A nanobody against a MATH domain-containing protein from Araneus ventricosus

Target sequence: MAATASNDCRRKANFTFIWTIENGSFLLVSSFLKSPTLIAKSMEKSNWSLKVDSVFRTKTLDLLLSREEDNGPDNIEIEFELSIFDTDGSPLGMTAGKETCTSSHHYWLRLYQDTDVIFFRRRGKFLPNDTFTVGCRMWRT

Starting nanobody, numbered sequentially along the chain: QVQLVESGGGLVQVGGSLRLSCVVSGSNFEGDLLGWYRQAPGKRREMVADILPSGRIFYAGSVKGRFTISRDNAKKTSYLQMNNVKPEDTGVYYCRLFDGSQYWGQGTQVTVSS

Computed backbone of the complex, before any changes:
């Protein structure tokens, strides 16, 4: 029996979004941040943003993928991947999902449940030069 | 084991009010994202409301101004207050908890009659 090594086919994303957050250590102190709103021309010119909601007391950091007000269709079905990147652009963690998005709809993903890892134990990996870099890849389905 | 139990569903007249409850066990709760989703016959399950650990709240456009989500961390309970209900609010309402994994309740039926 011939064993063939194959990589999963990497699908080209319809939309890719990278957001670098300066002064990333500020996220330790309960923060809500919103990225610029980007227009996804490949997804019926829908409007998207990323949001970060961190809470010191619960040690949680959530990344929200949000569809903002736009003139696109009422429903957009997507697959997405959310990633945190290290100093060399390699992903440190990723989560993925599939959702049907309406205007003003939010999809949340817990990037890490223990922010002590991000801010203390592995700070050099997650906060190089005090920056926190996240990315989102989306596919119209 | 994380368990979510919805209650409070039933028959309600157009323009009326109903309050749904979701009691959660087996989780820390306070650090979890809580939500309510609904599914009408023949339709996809859709988001109704989310409440984050921070207390930030997001609503579907179709329910904004009429529905209110809240949480009581001491009772590990999520609530959905449904006011001024419409026929299109009919469906099975599911409680959702997200702690990095997602968990769903069994659902509670809401039927809006004219």
């Amino acid at each position: 029996m011939a064993a063939t090594a194959s990589n999963d086919c990497r699908r080209k994303a319809n939309f890719t979004f990278i957001w670098t957050i300066e002064n990333g250590s500020f996220l330790l102190v309960s923060s809500f941040l919103k990225s610029p709103t980007l227009i996804a021309k490949s997804m019926e010119k829908s409007n998207w943003s990323l949001k970060v909601d961190s809470v010191f007391r619960t040690k949680t950091l959530d990344l929200l993928l949000s569809r903002e007000e736009d003139n696109g269709p009422d429903n957009i079905e997507i697959e997405f991947e959310l990633s945190i990147f290290d100093t060399d652009g390699s992903p440190l963690g990723m989560t993925a999902g599939k959702e049907t998005c309406t205007s003003s709809h939010h999809y949340w993903l817990r990037l890490y449940q223990d922010t002590d890892v991000i801010f203390f134990r592995r700070r050099g990996k997650f906060l190089p030069n005090d920056t926190f870099t996240v990315g989102c890849r989306m596919w119209r389905t | 084991q994380v368990q979510l139990v919805e209650s409070g569903g039933g028959l309600v007249q157009v323009g009326g009010s109903l309050r749904l409850s979701c009691v959660v066990s087996g989780s820390n709760f306070e650090g979890d994202l809580l939500g309510w989703y609904r599914q009408a016959p023949g339709k996809r399950r859709e988001m109704v409301a989310d409440i984050l650990p921070s207390g930030r709240i997001f609503y579907a456009g179709s329910v904004k101004g009429r529905f209110t989500i809240s949480r009581d961390n001491a009772k590990k309970t999520s609530y959905l207050q449904m006011n001024n209900v419409k026929p299109e609010d009919t469906g099975v309402y599911y409680c959702r908890l997200f702690d990095g994994s997602q968990y769903w309740g069994q659902g509670t039926q809401v039927t809006v009659s004219s």

All structures and outcomes described here were computed rather than measured.

The first mutant was Gly31→Tyr in CDR1, where the glycine backbone hydrogen-bonded to the target's Arg110. It came out far behind the starting design in the prediction and was dropped. No reliable binding pose emerged, perhaps because a bulky, rigid ring was hard to accommodate there.

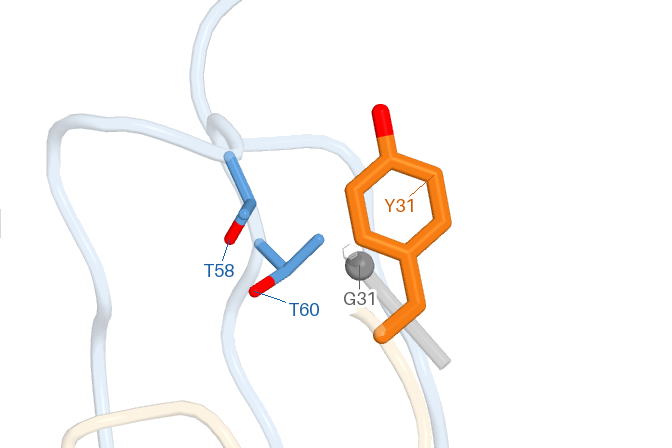
Gly31→Tyr near the target's Thr58 and Thr60, with the old residue in gray, the new one in orange and target residues in blue. Here and below, any dashes link polar atoms that lie close in one sampled model; the description keeps to bonds found in a majority of the models.

Phe58→Val changed a CDR2 residue that lay against the target's Leu64 and His106. This mutant was expected to be a much weaker binder and was set aside. Its placement on the target was uncertain; valine was probably too short to fill the space the ring had occupied.

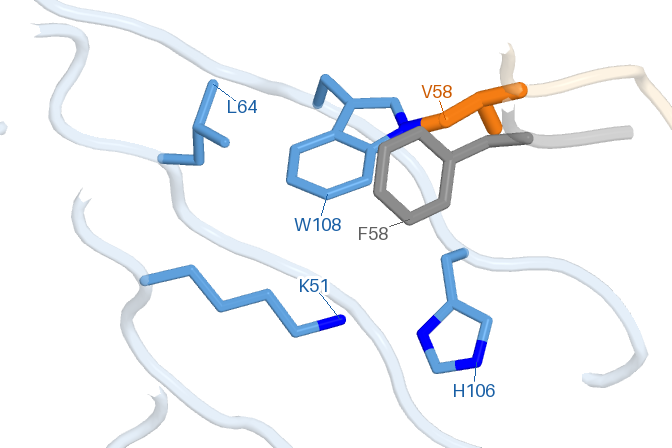
Phe58→Val with the target's Lys51, Leu64, His106 and Trp108.

Pro53→Val, also in CDR2, replaced a proline that only grazed the target's Val55, Thr58, Thr60, Asp62 and Arg110. The substitution was computed to be favorable and was kept. Valine settled against the target's Val55 and Thr58, a snug nonpolar fit that apparently outweighed the binder's Phe58 losing touch with target Leu64.

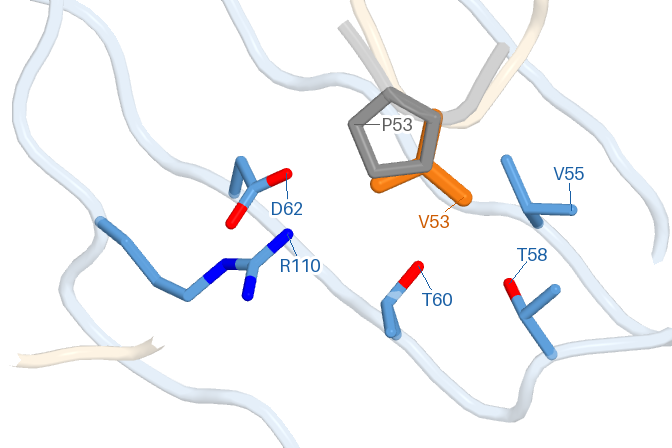
Pro53→Val among the target's Val55, Thr58, Thr60, Asp62 and Arg110.

Asp50→Val altered a CDR2 side chain resting on the target's Trp108. It ranked worse than the best design so far and was discarded. Valine made no lasting contact with the target, so extra hydrophobicity seemed of little use without the reach to meet the tryptophan.

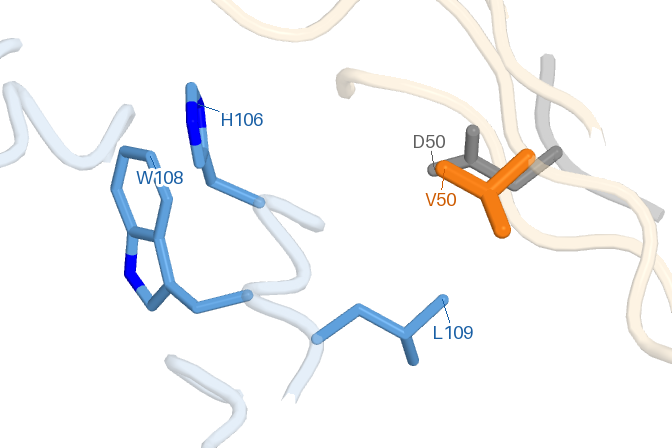
Asp50→Val beside the target's His106, Trp108 and Leu109.

Asp50→Lys put a long, positive side chain at that same contact with the target's Trp108. It was expected to reduce affinity, and aspartate stayed. Lysine reached the tryptophan and hydrogen-bonded to the backbone of target His106, but the binder's Asp99 lost its backbone bond to target Gln113. With valine also unfavorable, the acidic group may have mattered.

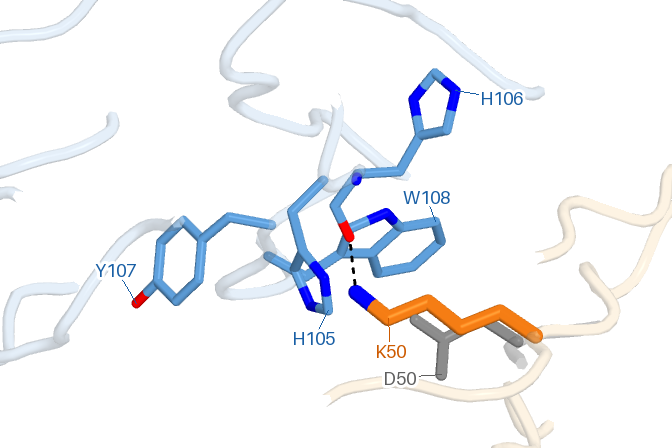
Asp50→Lys with the target's His105, His106, Tyr107 and Trp108.

Gly31→Arg returned to the CDR1 glycine whose backbone bonded to the target's Arg110. The mutant came out ahead in the prediction and became the best design so far. Arginine preserved that bond, lay along the target's Thr58 and Thr60, and hydrogen-bonded to the backbones of target Thr58 and Gln113. Its flexibility probably allowed a fit that tyrosine could not manage, despite the like charge of Arg110 nearby and a lost salt bridge between binder Arg44 and target Glu77.

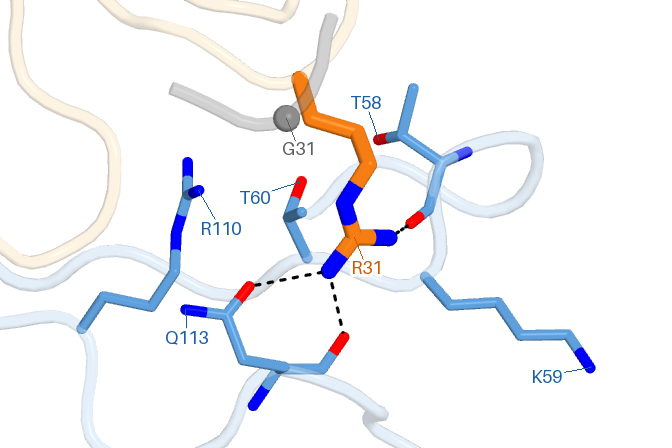
Gly31→Arg with the target's Thr58, Lys59, Thr60, Arg110 and Gln113.

Leu33→Ile, Leu52→Phe and Gly100→Ser were made together. Leu33 in CDR1 had touched the target's Trp108, Leu52 its Phe32, Asp53 and Leu64, and Gly100 in CDR3 had just brushed its Arg110. The combination ranked far worse and was dropped. Ile33 still met the tryptophan, Phe52 exchanged target Phe32 for Trp108, and Ser100 made no stable contact. These modest shifts did not explain so large a setback.

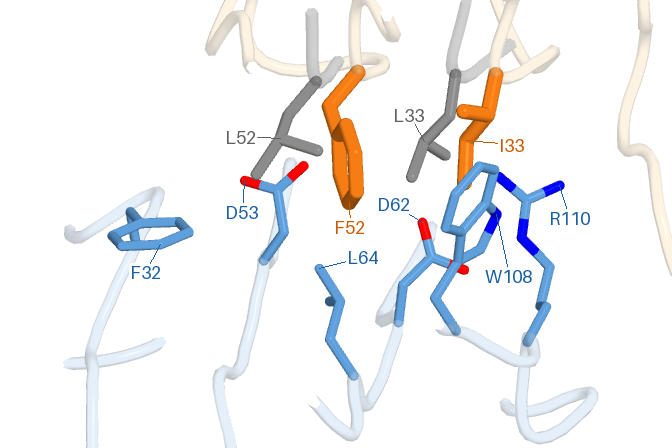
Leu52→Phe and Leu33→Ile near the target's Phe32, Asp53, Leu64 and Trp108.

The next mutant combined Ser54→Thr, Phe58→Ile and Arg96→Ile. Ser54 in CDR2 had hydrogen-bonded to the target's Asp53 through both backbone and side chain, Phe58 now sat against its Phe32, Lys51 and His106, and Arg96 in CDR3 lay on its Trp108. This was computed to be strongly unfavorable and was not kept. No dependable pose was found, and the blame could not be divided among the substitutions.

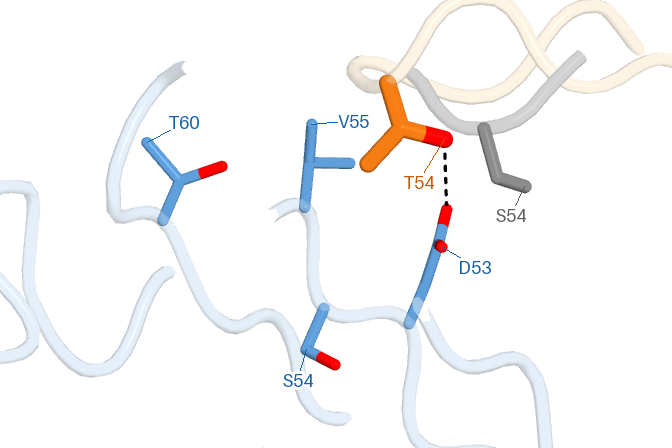
Ser54→Thr beside the target's Asp53, Ser54, Val55 and Thr60.

Asp32→Ser changed a CDR1 residue with no consistent target contact. It was expected to enhance affinity and was carried forward. Serine made no steady contact either, so any benefit was presumably indirect, perhaps through loop shape or the removal of a charge.

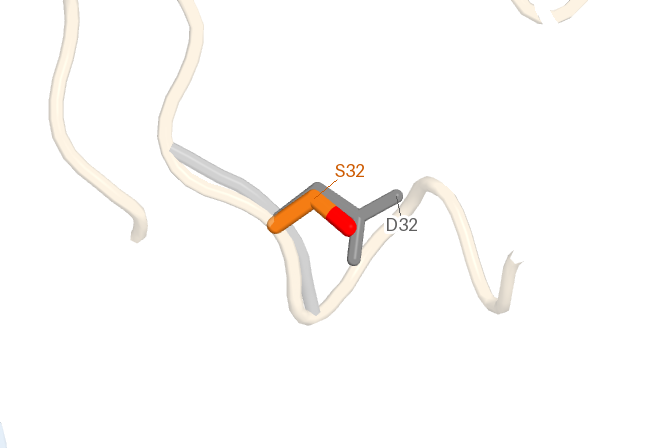
Asp32→Ser, with no target residue close enough to be drawn.

Phe58→Leu exchanged the ring contacting the target's Phe32, Lys51 and His106 for a branched aliphatic group. It fell far behind in the prediction, and phenylalanine was retained. Leucine held only Phe32 of those partners, the pose shifted, and the binder's Arg31 lost its contacts with target Thr60 and Arg110. As with valine, a shorter, branched side chain seemed unable to span this site.

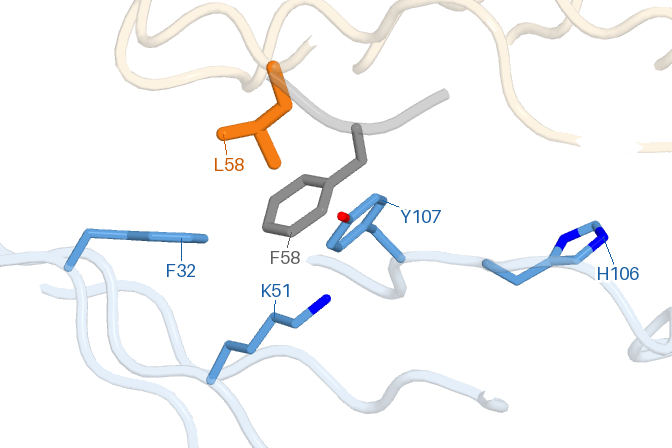
Phe58→Leu with the target's Phe32, Lys51, His106 and Tyr107.

Arg56→Val replaced a CDR2 arginine lying against the target's Phe32. The mutant was expected to be a stronger binder and became the best design so far. Valine kept the contact, suggesting that a small nonpolar group sufficed against this ring and the charge was unnecessary.

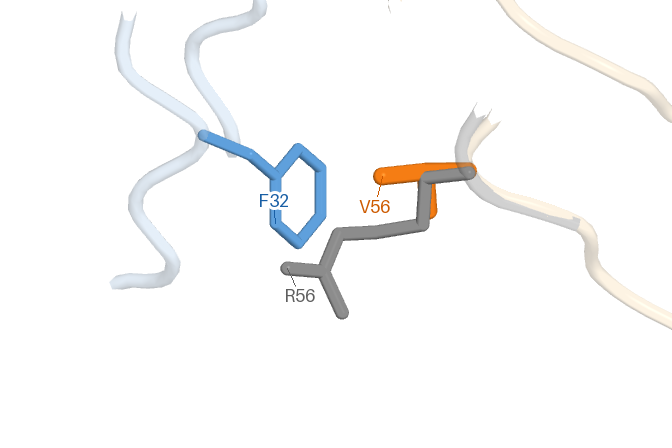
Arg56→Val next to the target's Phe32.

Arg31→Asn, Ser54→Asp and Phe58→Asn came as a set. Arg31 had engaged the target's Thr58, Thr60, Arg110 and Gln113, Ser54 its Asp53, and Phe58 its Phe32, Lys51 and His106. The mutant ranked far worse and was abandoned. It had no trustworthy pose; lost reach at 31, an acid facing an acid at 54 and lost packing at 58 could each have contributed.

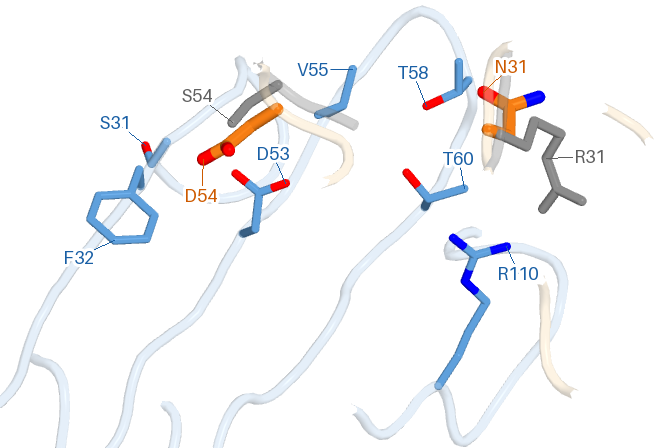
Arg31→Asn and Ser54→Asp laid onto the earlier design's pose, near the target's Asp53, Thr58, Thr60 and Arg110.

Ser54→Lys alone changed the serine hydrogen-bonded to the target's Asp53. It was expected to reduce affinity sharply and was rejected. Although lysine offered a complementary charge, the model could not place the binder with confidence. The site probably depended on serine's small size and close-range hydrogen bonding.

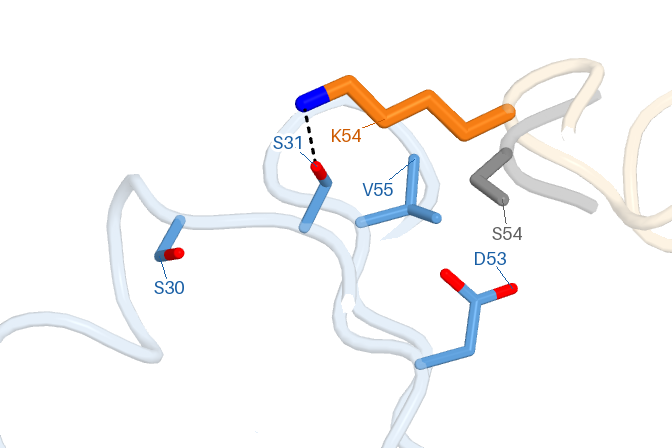
Ser54→Lys near the target's Ser30, Ser31, Asp53 and Val55.

Another mutant carried Leu33→Tyr, Ser54→Thr and Asp99→Ser. Leu33 had touched the target's Asp62 and Trp108, Ser54 had bonded to its Asp53, and the backbone of Asp99 in CDR3 to its Arg110 and Gln113. The set was computed to be highly unfavorable and was dropped. Tyr33 gained hydrogen bonds to target Asp53 and Asp62, but Thr54 lacked serine's backbone bond, Ser99 only skimmed target Arg110, and the binder's Arg31 lost its bonds to the backbones of target Thr58 and Gln113. The new contacts apparently could not repay those losses.

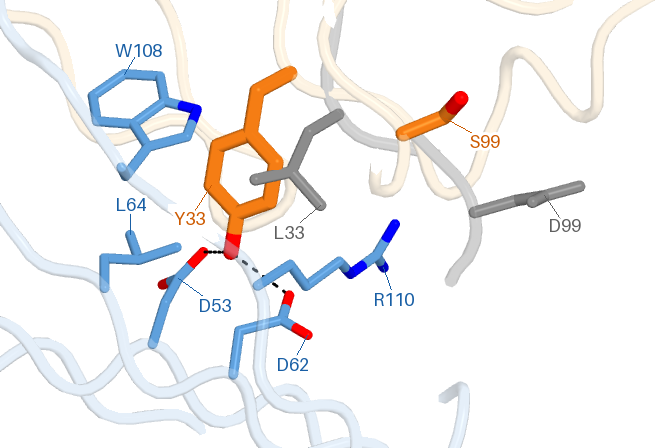
Leu33→Tyr and Asp99→Ser with the target's Asp53, Asp62, Trp108 and Arg110.

Phe98→Met altered a CDR3 ring that rested on the target's Trp108, Leu109 and Arg110. The mutant was expected to be a weaker binder, so phenylalanine stayed. Methionine retained only the tryptophan contact, suggesting that a broad, flat ring covered this patch better.

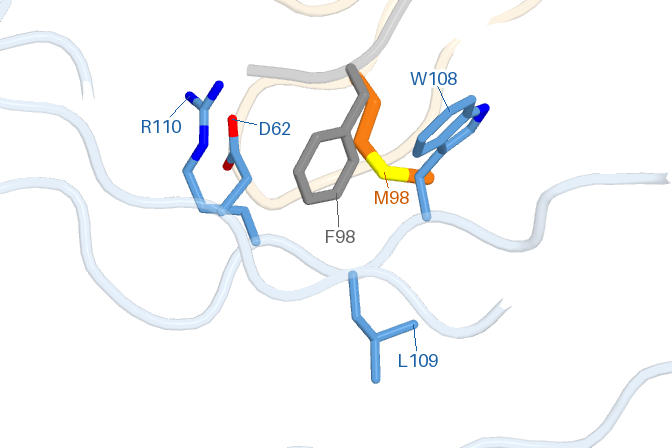
Phe98→Met with the target's Asp62, Trp108, Leu109 and Arg110.

Leu33→Ser, Asp50→Glu and Phe58→Met were introduced together. Leu33 had contacted the target's Asp62 and Trp108, Asp50 its Trp108, and Phe58 its Phe32, Lys51 and His106. This mutant ranked better and was kept. Ser33 and Glu50 both met the tryptophan, and Met58 held target Lys51 and His106. The binder's Leu52 traded target Leu64 for Trp108, and its framework gained contacts, Met47 with target His106 and the Gly61 backbone with target Glu69. Glutamate preserved the acid, and unbranched methionine may have reached where valine and leucine could not, but no single substitution could be credited.

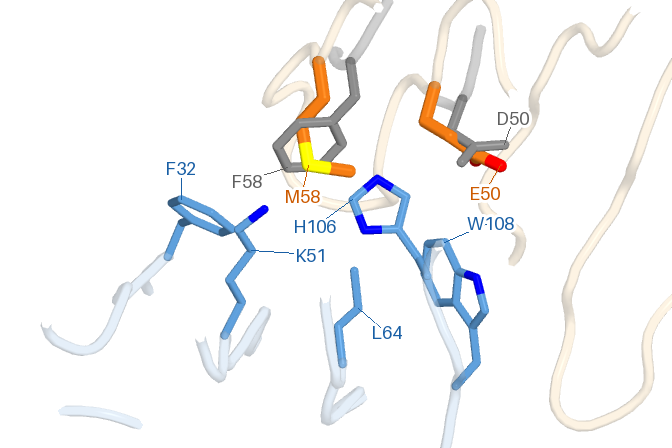
Phe58→Met and Asp50→Glu with the target's Phe32, Lys51, His106 and Trp108.

That mutant was the best overall and came out far ahead of the start in the prediction, with a confidently modelled interface. It carried Gly31→Arg, Asp32→Ser, Leu33→Ser, Asp50→Glu, Pro53→Val, Arg56→Val and Phe58→Met.

Final sequence: QVQLVESGGGLVQVGGSLRLSCVVSGSNFERSSLGWYRQAPGKRREMVAEILVSGVIMYAGSVKGRFTISRDNAKKTSYLQMNNVKPEDTGVYYCRLFDGSQYWGQGTQVTVSS

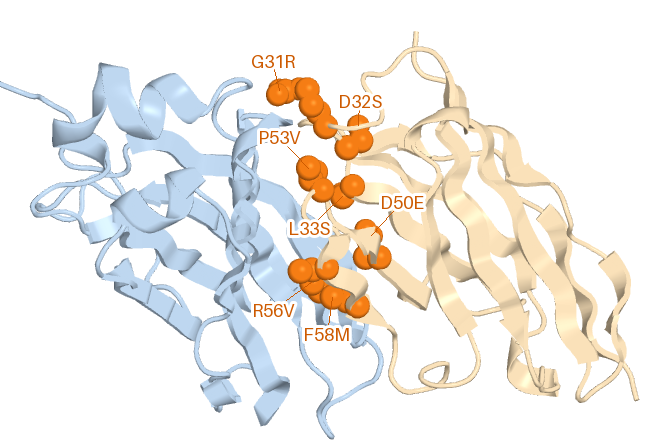
The final complex, with the target in pale blue, the binder in pale orange and side chains that differ from the start as orange spheres.

The predictions favored a binder that surrounded the target's Trp108, using Ser33, Glu50, Leu52, Arg96 and Phe98, with an acid preferred at 50 and an aromatic ring at 98. They also favored a flexible hydrogen-bond donor at binder position 31, reaching target Thr58 and Gln113, and a small serine at 54 against target Asp53. Compact nonpolar side chains suited binder positions 53 and 56, facing the target's Val55 and Phe32 respectively, while 58 called for phenylalanine or, alongside the changes at 33 and 50, methionine to reach target Lys51 and His106. Serine was preferred to aspartate at binder position 32. The binder's Glu30 salt bridge to target Arg57 and Asp99 backbone bonds to target Arg110 and Gln113 persisted, though neither residue was changed on its own.

The predictions argued against tyrosine at binder position 31, valine or lysine at 50, lysine at 54, branched aliphatic residues at 58 and methionine at 98, and against adding contacts at the cost of established backbone hydrogen bonds.